The target is the Ig-like domain of human SPEG neighbor protein.

Target sequence: PRVLEPLKDVVLIEGSAAKLTCRISAFPDPFIRWSKDGKELRDGPKYRYVFEDPDVVALVVRDGELADLGQYSINVTNPFGQCSDSARIL

Starting minibinder: QPRRKYTEEEIREMMAEVLRRMFARMEEDGREAARTGASEEEFAEKYAQYFRLILRTYLRLLRALEAQ

Modelled complex:
């Protein structure tokens, strides 16, 4: 797997969603894991794992609050390798 | 990049190459695991996950072919 367009820092708007987006290249299709400060984030009501087109991957953080500030990382893994990237919510 | 449509023969060749490469990795890892006494459960779980990814990819490609 390879990151084609990296994550960029985003600004938190309290009460609104924040979205971290990147583009990747991976074949076969990869596992995607998002984490915040080293802790895995679960797809669910607070965090939404998003795929847009086969090569765009995003994380939506709902109901932004000050506790959501920090460094977020993506890990992209398939049988032939892995890649990662990081960005901050400010 | 946008996903182009593949023919049945292209899908077969793509998946055959993926499986060939994955078996080569599995054989190498298997020899190492046998030599060091590594956990059979960890080895099995790792490759079960890899096969799951490959099967999901194959099904996605077949679904795209059927949509033509």
């Amino acid at each position: 797997p390879r990151v084609l367009e990296p994550l960029k820092d985003v600004v938190l708007i309290e009460g609104s969603a924040a979205k971290l987006t990147c583009r990747i290249s991976a074949f076969p299709d990869p596992f995607i894991r998002w984490s915040k400060d080293g802790k895995e984030l679960r797809d669910g009501p607070k965090y939404r794992y998003v795929f847009e087109d086969p090569d765009v991957v995003a994380l939506v953080v709902r109901d932004g609050e000050l506790a959501d500030l920090g460094q977020y990382s993506i890990n992209v893994t398939n049988p032939f390798g892995q890649c990662s990237d990081s960005a901050r919510i400010l | 990049q946008p996903r182009r449509k593949y023919t049945e023969e292209e899908i077969r060749e793509m998946m055959a190459e993926v499986l060939r490469r994955m078996f080569a990795r599995m054989e190498e890892d298997g020899r190492e695991a046998a030599r060091t006494g590594a956990s059979e459960e960890e080895f099995a779980e790792k490759y079960a996950q890899y096969f799951r990814l490959i099967l999901r990819t194959y099904l996605r490609l077949l679904r795209a072919l059927e949509a033509q």

All structures and outcomes here are computed predictions, plausible but untested by experiment.

In the starting binder, Y50 rests on target P79 and I54 on target P28. Is binding worse or better with Y50R/I54Q, both in helix 2?

Prediction: Far worse. The variant finds no reliable placement. Both substitutions put polar groups against proline rings, which probably prefer nonpolar partners. The starting sequence remains the working design.

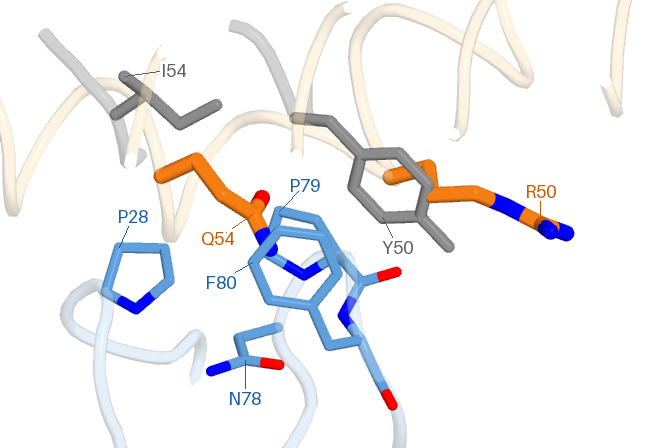
Y50R/I54Q on the earlier pose near target P28 and P79, with old side chains gray, new ones orange and target residues blue. Dashes in these pictures mark polar contacts in a single prediction; only those that persist from model to model count as bonds in the text.

Binder G30, in helix 1, has no lasting target contact, while Q49, in helix 2, lies against target F31. Does G30A/Q49I gain or lose affinity?

Prediction: Neither; affinity is about unchanged. I49 still meets target F31, though binder L53 loses target P30. A more hydrophobic residue at 49 seems to add little, and neither substitution is kept.

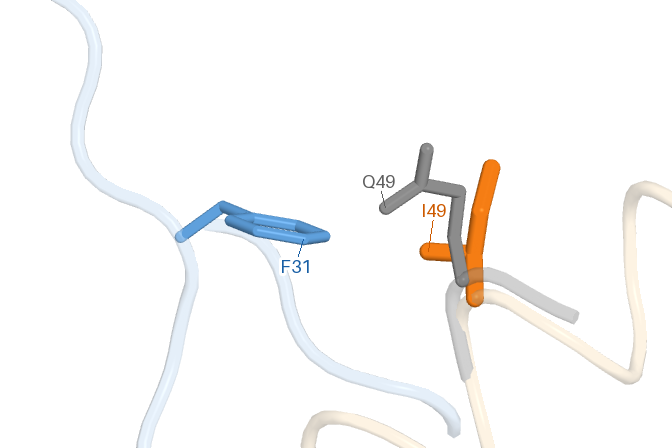
Q49I beside target F31.

Binder Q1 grazes target D55, and V18, in helix 1, nestles among target F27, P28 and F80. Is Q1K/V18W tolerated without loss of affinity?

Prediction: No, much affinity is lost. No convincing complex forms, and the pair is dropped. Tryptophan is probably too bulky for the space valine fills, although Q1K may contribute.

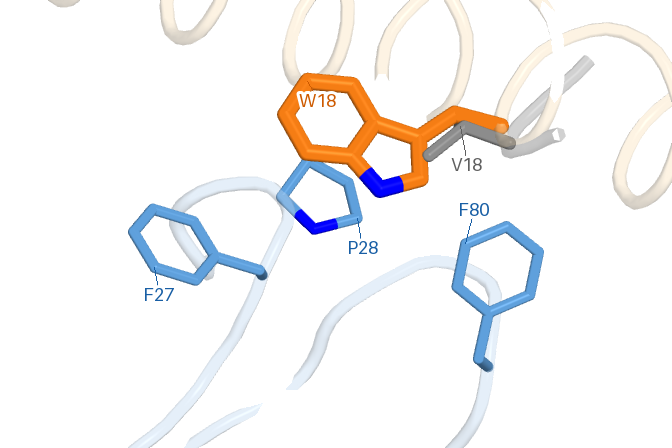
V18W among target F27, P28 and F80.

Return to binder Y50, lying on target P79. If Y50I were made, would you call the result a stronger or weaker binder?

Prediction: Stronger. I50 reaches both target P79 and F80, suggesting that a branched hydrocarbon suits these rings better than a phenol. The binder repositions: its Y6, M15 and L53 gain target P54, F27 and P28 respectively, while its V18, Q49 and L53 lose target P28, F31 and P30. Y50I enters the working design.

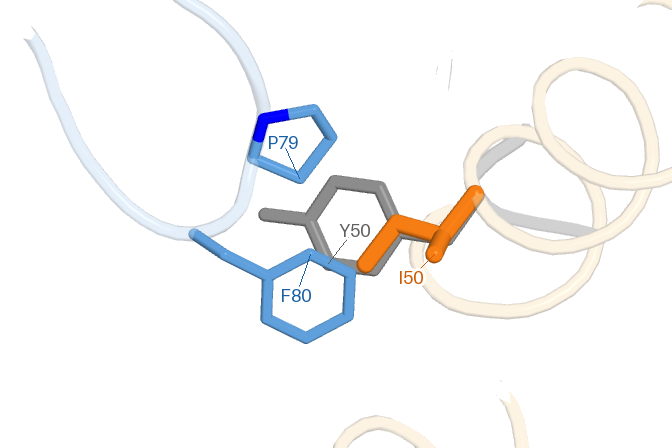
Y50I beside target P79 and F80, with the old binder overlaid on the new pose.

Binder R25, in helix 1, hydrogen-bonds to the backbone of target P79 and leans on target F80. Binder I50 touches both, while R52 has no regular partner. Does binding rise after R25K/I50F/R52Y?

Prediction: Yes, it rises. Y52 meets target F31, F50 covers target N78 and P79, and K25 only skims that proline. In an altered pose, binder V18, M22 and Q49 gain target P28, P79 and F31 respectively, while the contacts just acquired by binder Y6, M15 and L53 lapse. Added aromatic packing is a plausible cause, but no substitution is isolated. All three are kept.

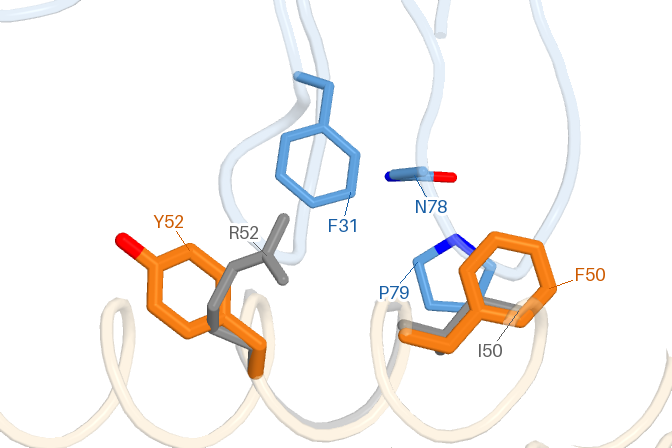
I50F/R52Y near target F31, N78 and P79, with the old binder overlaid on the new pose.

Neither P2 nor K5, in the binder's N-terminal loop, holds on to the target. Is binding worse or better with P2L/K5N?

Prediction: Better. L2 settles on target F27, N5 stays free, and binder R4 and R60 both form salt bridges to target D53. Replacing proline may let the loop bring a hydrophobic side chain to the ring. Both substitutions join the working design.

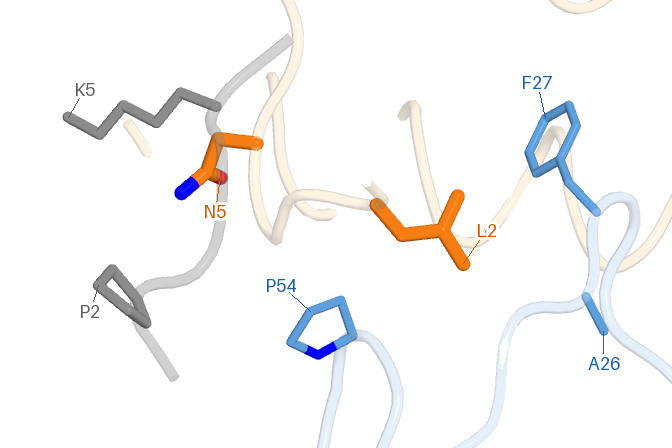
P2L/K5N with target A26, F27 and P54.

Binder R21 lies on target F80, F50 on target N78 and P79, and L61, late in helix 2, on target F27. Does R21A/F50Y/L61K gain or lose affinity?

Prediction: It loses a great deal. A21 and K61 keep their partners, and K61 adds salt bridges to target D53 and D55, but Y50 retains only target P79. The binder shifts, parting its L2, R4 and V18 from target F27, D53 and P28. Binder R3 pairs with target E5 but approaches the like-charged target R23. New salt bridges apparently cannot repay these disruptions, and nothing is kept.

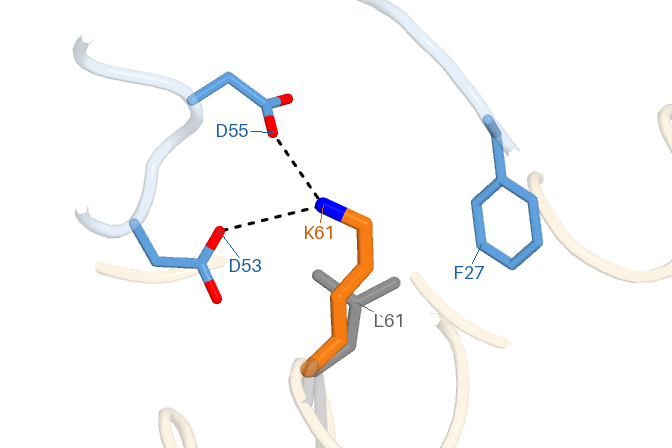
L61K near target F27, D53 and D55, with the old binder overlaid on the new pose.

Binder R3 brushes target P54, R21 rests on target F80, and L53, in helix 2, fits against target P30, F31 and N78. Is R3I/R21L/L53Q tolerated without loss of affinity?

Prediction: No, affinity drops sharply. The variant has no dependable bound arrangement and is set aside. A polar amide in leucine's largely nonpolar seat is a likely culprit, though the other substitutions may share the blame.

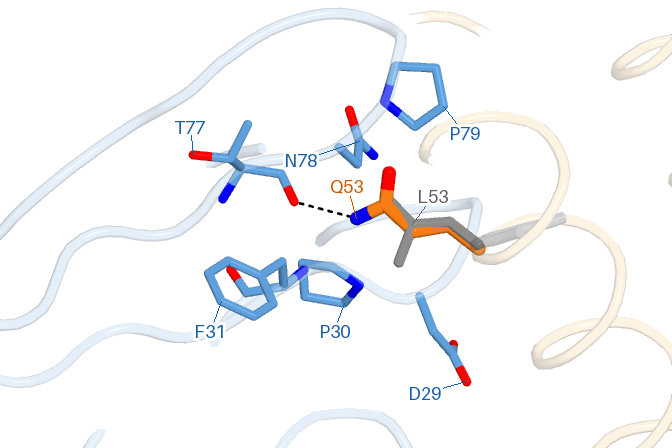
L53Q near target P30, F31 and N78.

Binder R4 holds target D53 through packing, a salt bridge and a hydrogen bond to its backbone, while L53 spans target P30, F31 and N78. Would R4E/L53V make a stronger or weaker binder?

Prediction: Much weaker. E4 puts negative charge beside target D53. V53 touches target F31 and P79, and binder F50 loses target N78. Repulsion and valine's shorter reach could both matter, and the working design stands.

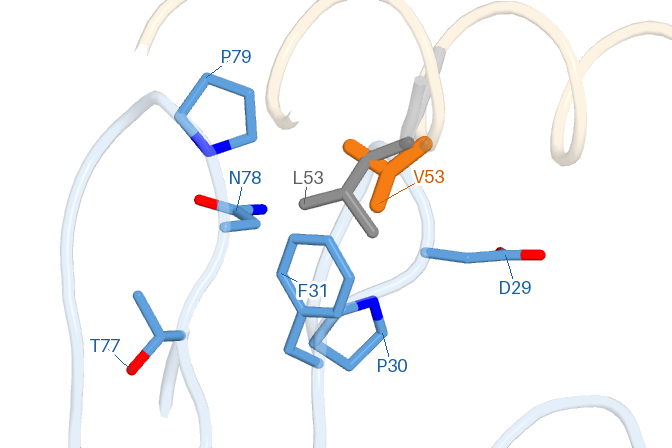
L53V near target P30, F31, N78 and P79.

Binder Y47, in helix 2, makes no consistent contact with the target. Does binding rise after Y47W?

Prediction: No, it stays about flat. W47 reaches target P79, but the salt bridge from binder R4 to target D53 disappears. The two effects may cancel, and tyrosine stays.

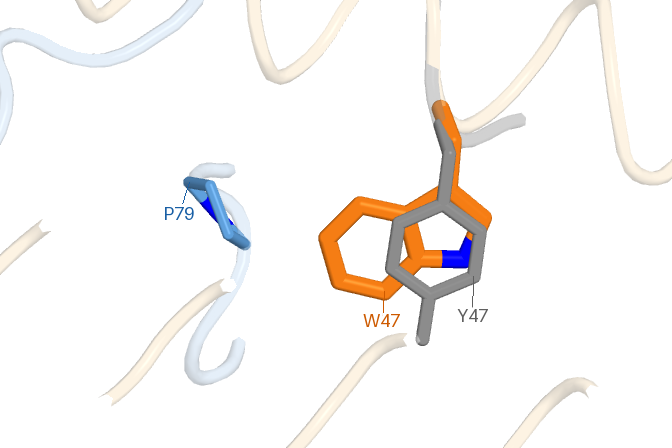
Y47W beside target P79.

Binder R4 pairs with target D53, R21 lies along target F80, and I54 sits on target P28. Is binding worse or better with R4E/R21M/I54F?

Prediction: Far worse. E4 disengages, M21 keeps target F80, and F54 hardly meets target P28. Charge reversal at 4 is again suspect, and a rigid ring may fit poorly at 54. None is carried forward.

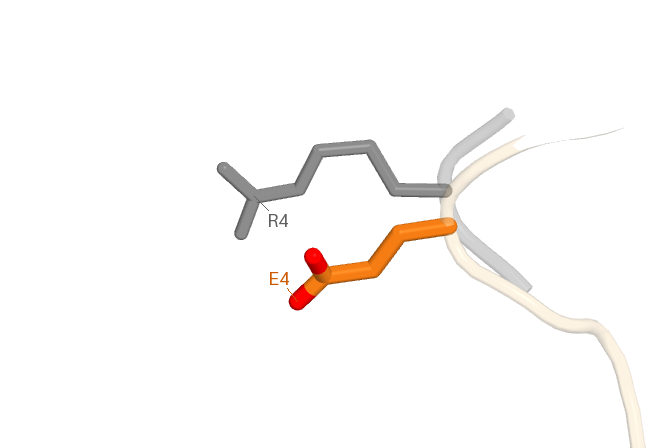
R4E, with the old binder overlaid on the new pose and no target residue near enough to draw.

Binder L2 and Y52 each lie against a ring, target F27 and F31 respectively. Does L2R/Y52R gain or lose affinity?

Prediction: It loses affinity. R2 moves to target P54, R52 finds no stable partner, and binder R60 loses its salt bridge to target D53. The two phenylalanines seem to prefer hydrophobic neighbors, so the working design is unchanged.

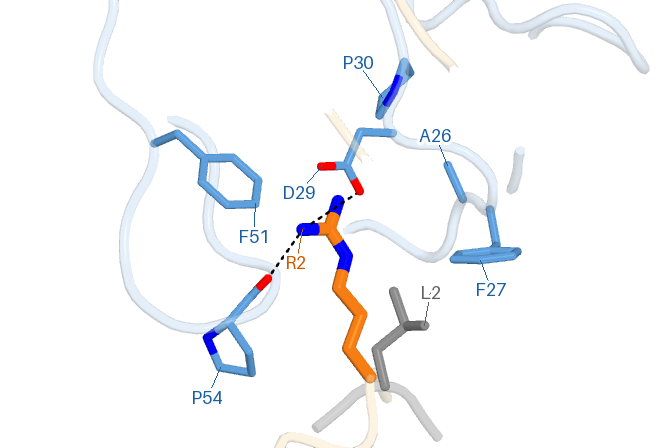
L2R near target F27 and P54.

In helix 2, binder L53 contacts target P30, F31 and N78, and L61 contacts target F27. Is L53A/L61M tolerated without loss of affinity?

Prediction: No, the loss is large. M61 keeps target F27, but A53 touches only target P79. Binder M22 loses target P79 and F80, and Q49 loses target F31, although binder M15 and F50 pick up target F27 and F80. Alanine probably leaves a gap that unsettles nearby packing. The pair is discarded.

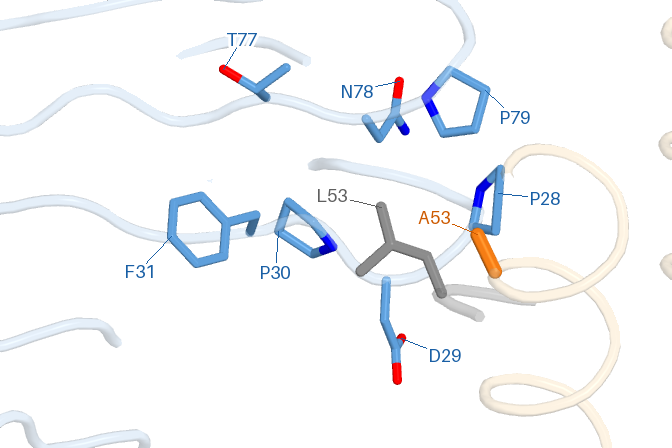
L53A near target P30, F31, N78 and P79.

Binder E40, early in helix 2, has no persistent target contact, while I54 presses on target P28. With E40P/I54V, would you call the binder stronger or weaker?

Prediction: Stronger. P40 stays off the target and V54 only grazes target P28, so the contacts do not explain the gain. Proline might steady the start of the helix, or valine might ease crowding. Both enter the working design.

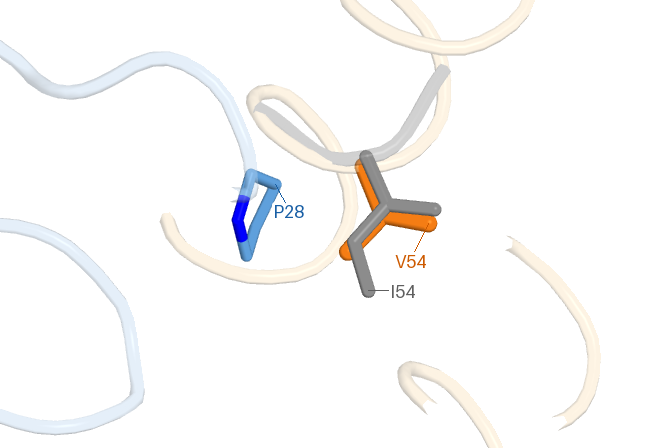
I54V beside target P28.

Binder R4 leans on target D53. Binder T57, in helix 2, sits against target F27, P28 and D29 and hydrogen-bonds to that aspartate's backbone. Does binding rise after R4V/T57I?

Prediction: No, it falls steeply. No credible pose emerges, and neither substitution is kept. Isoleucine is larger than threonine and lacks its hydroxyl, which could explain the fall, though losing R4 may also count.

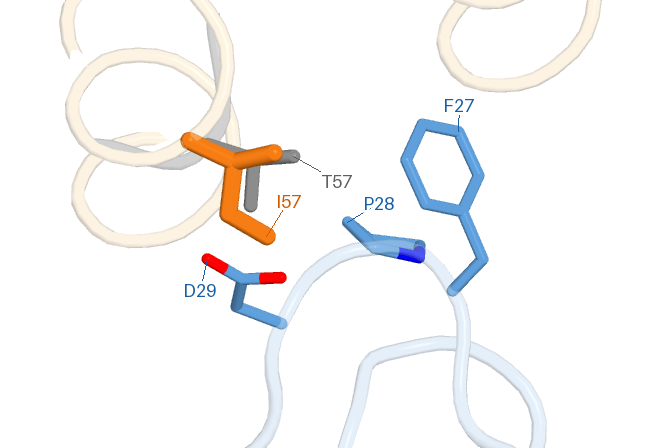
T57I on the earlier pose, near target F27, P28 and D29.

Binder K25, in helix 1, now rests on target P79. Is binding worse or better with K25Q?

Prediction: Neither; about unchanged. Q25 exchanges that packing for a hydrogen bond to the backbone of target P79, apparently an even trade. Lysine stays.

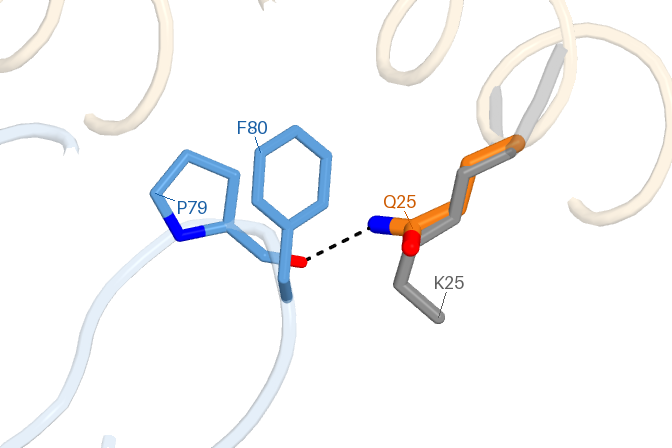
K25Q near target P79 and F80.

Binder L2 lies on target F27, L53 meets target P30, F31 and N78, and V54 skims target P28. Does L2H/L53D/V54I gain or lose affinity?

Prediction: It loses heavily. In a displaced pose, H2 lets go, binder D53 touches target P28, and I54 meets target F27 and P28. Binder R4, V18 and M22 lose target D53, P28 and P79 respectively. A carboxylate on this nonpolar patch is probably costly, although it is not tested alone. The variant is dropped.

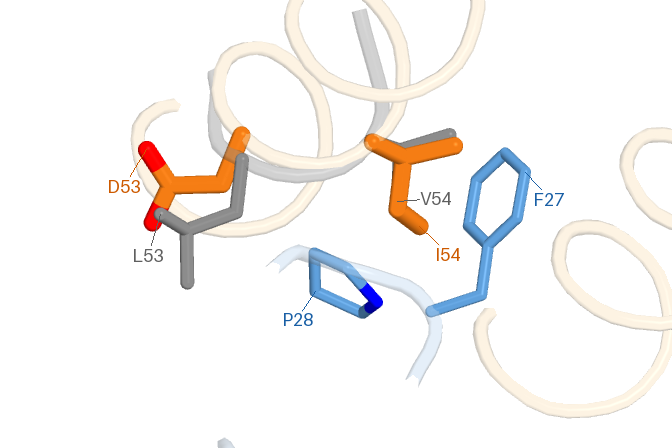
L53D/V54I near target F27 and P28, with the old binder overlaid on the new pose.

The best design comes from the E40P/I54V round. It carries P2L/K5N/R25K/E40P/Y50F/R52Y/I54V and is predicted to bind far better than the start, with a confidently modelled interface.

Final sequence: QLRRNYTEEEIREMMAEVLRRMFAKMEEDGREAARTGASPEEFAEKYAQFFYLVLRTYLRLLRALEAQ

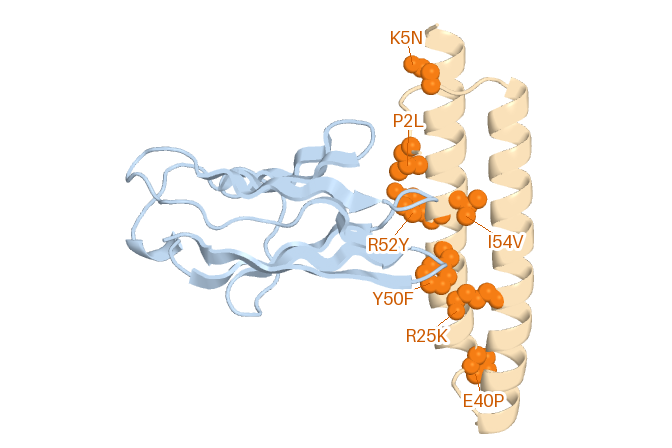
The final complex, with the target pale blue, the binder pale orange and side chains that differ from the start as orange spheres.

What does this target want from a binder? The predictions favor hydrophobic cover for its phenylalanines and prolines. Binder L2, M14 and L61 surround target F27, and a compact V18 fits among target F27, P28 and F80. Binder R21, M22, K25 and F50 cover the target's N78 to F80 stretch, with isoleucine or phenylalanine apparently preferred to tyrosine at 50. An aromatic Y52 joins binder Q49 on target F31. Leucine looks especially important at binder position 53, since every round replacing it fares far worse, though always alongside other substitutions.

The favored polar contacts are hydrogen bonds from binder T57 and R56 to the backbone of target D29 and P30, salt bridges from binder R60 to target D29 and D53, and binder R4 beside target D53. Binder positions 25, 47 and 49 show some latitude, and 54 appears to suit a modest aliphatic residue, with valine favored in company with P40. With the caution that they come from combined substitutions, the predictions argue against bulk at binder 18 or 54, an acid at 4, loss of the hydroxyl at 57, and polar or charged replacements at 2, 50, 53, 54 or 61, even where these offer new salt bridges.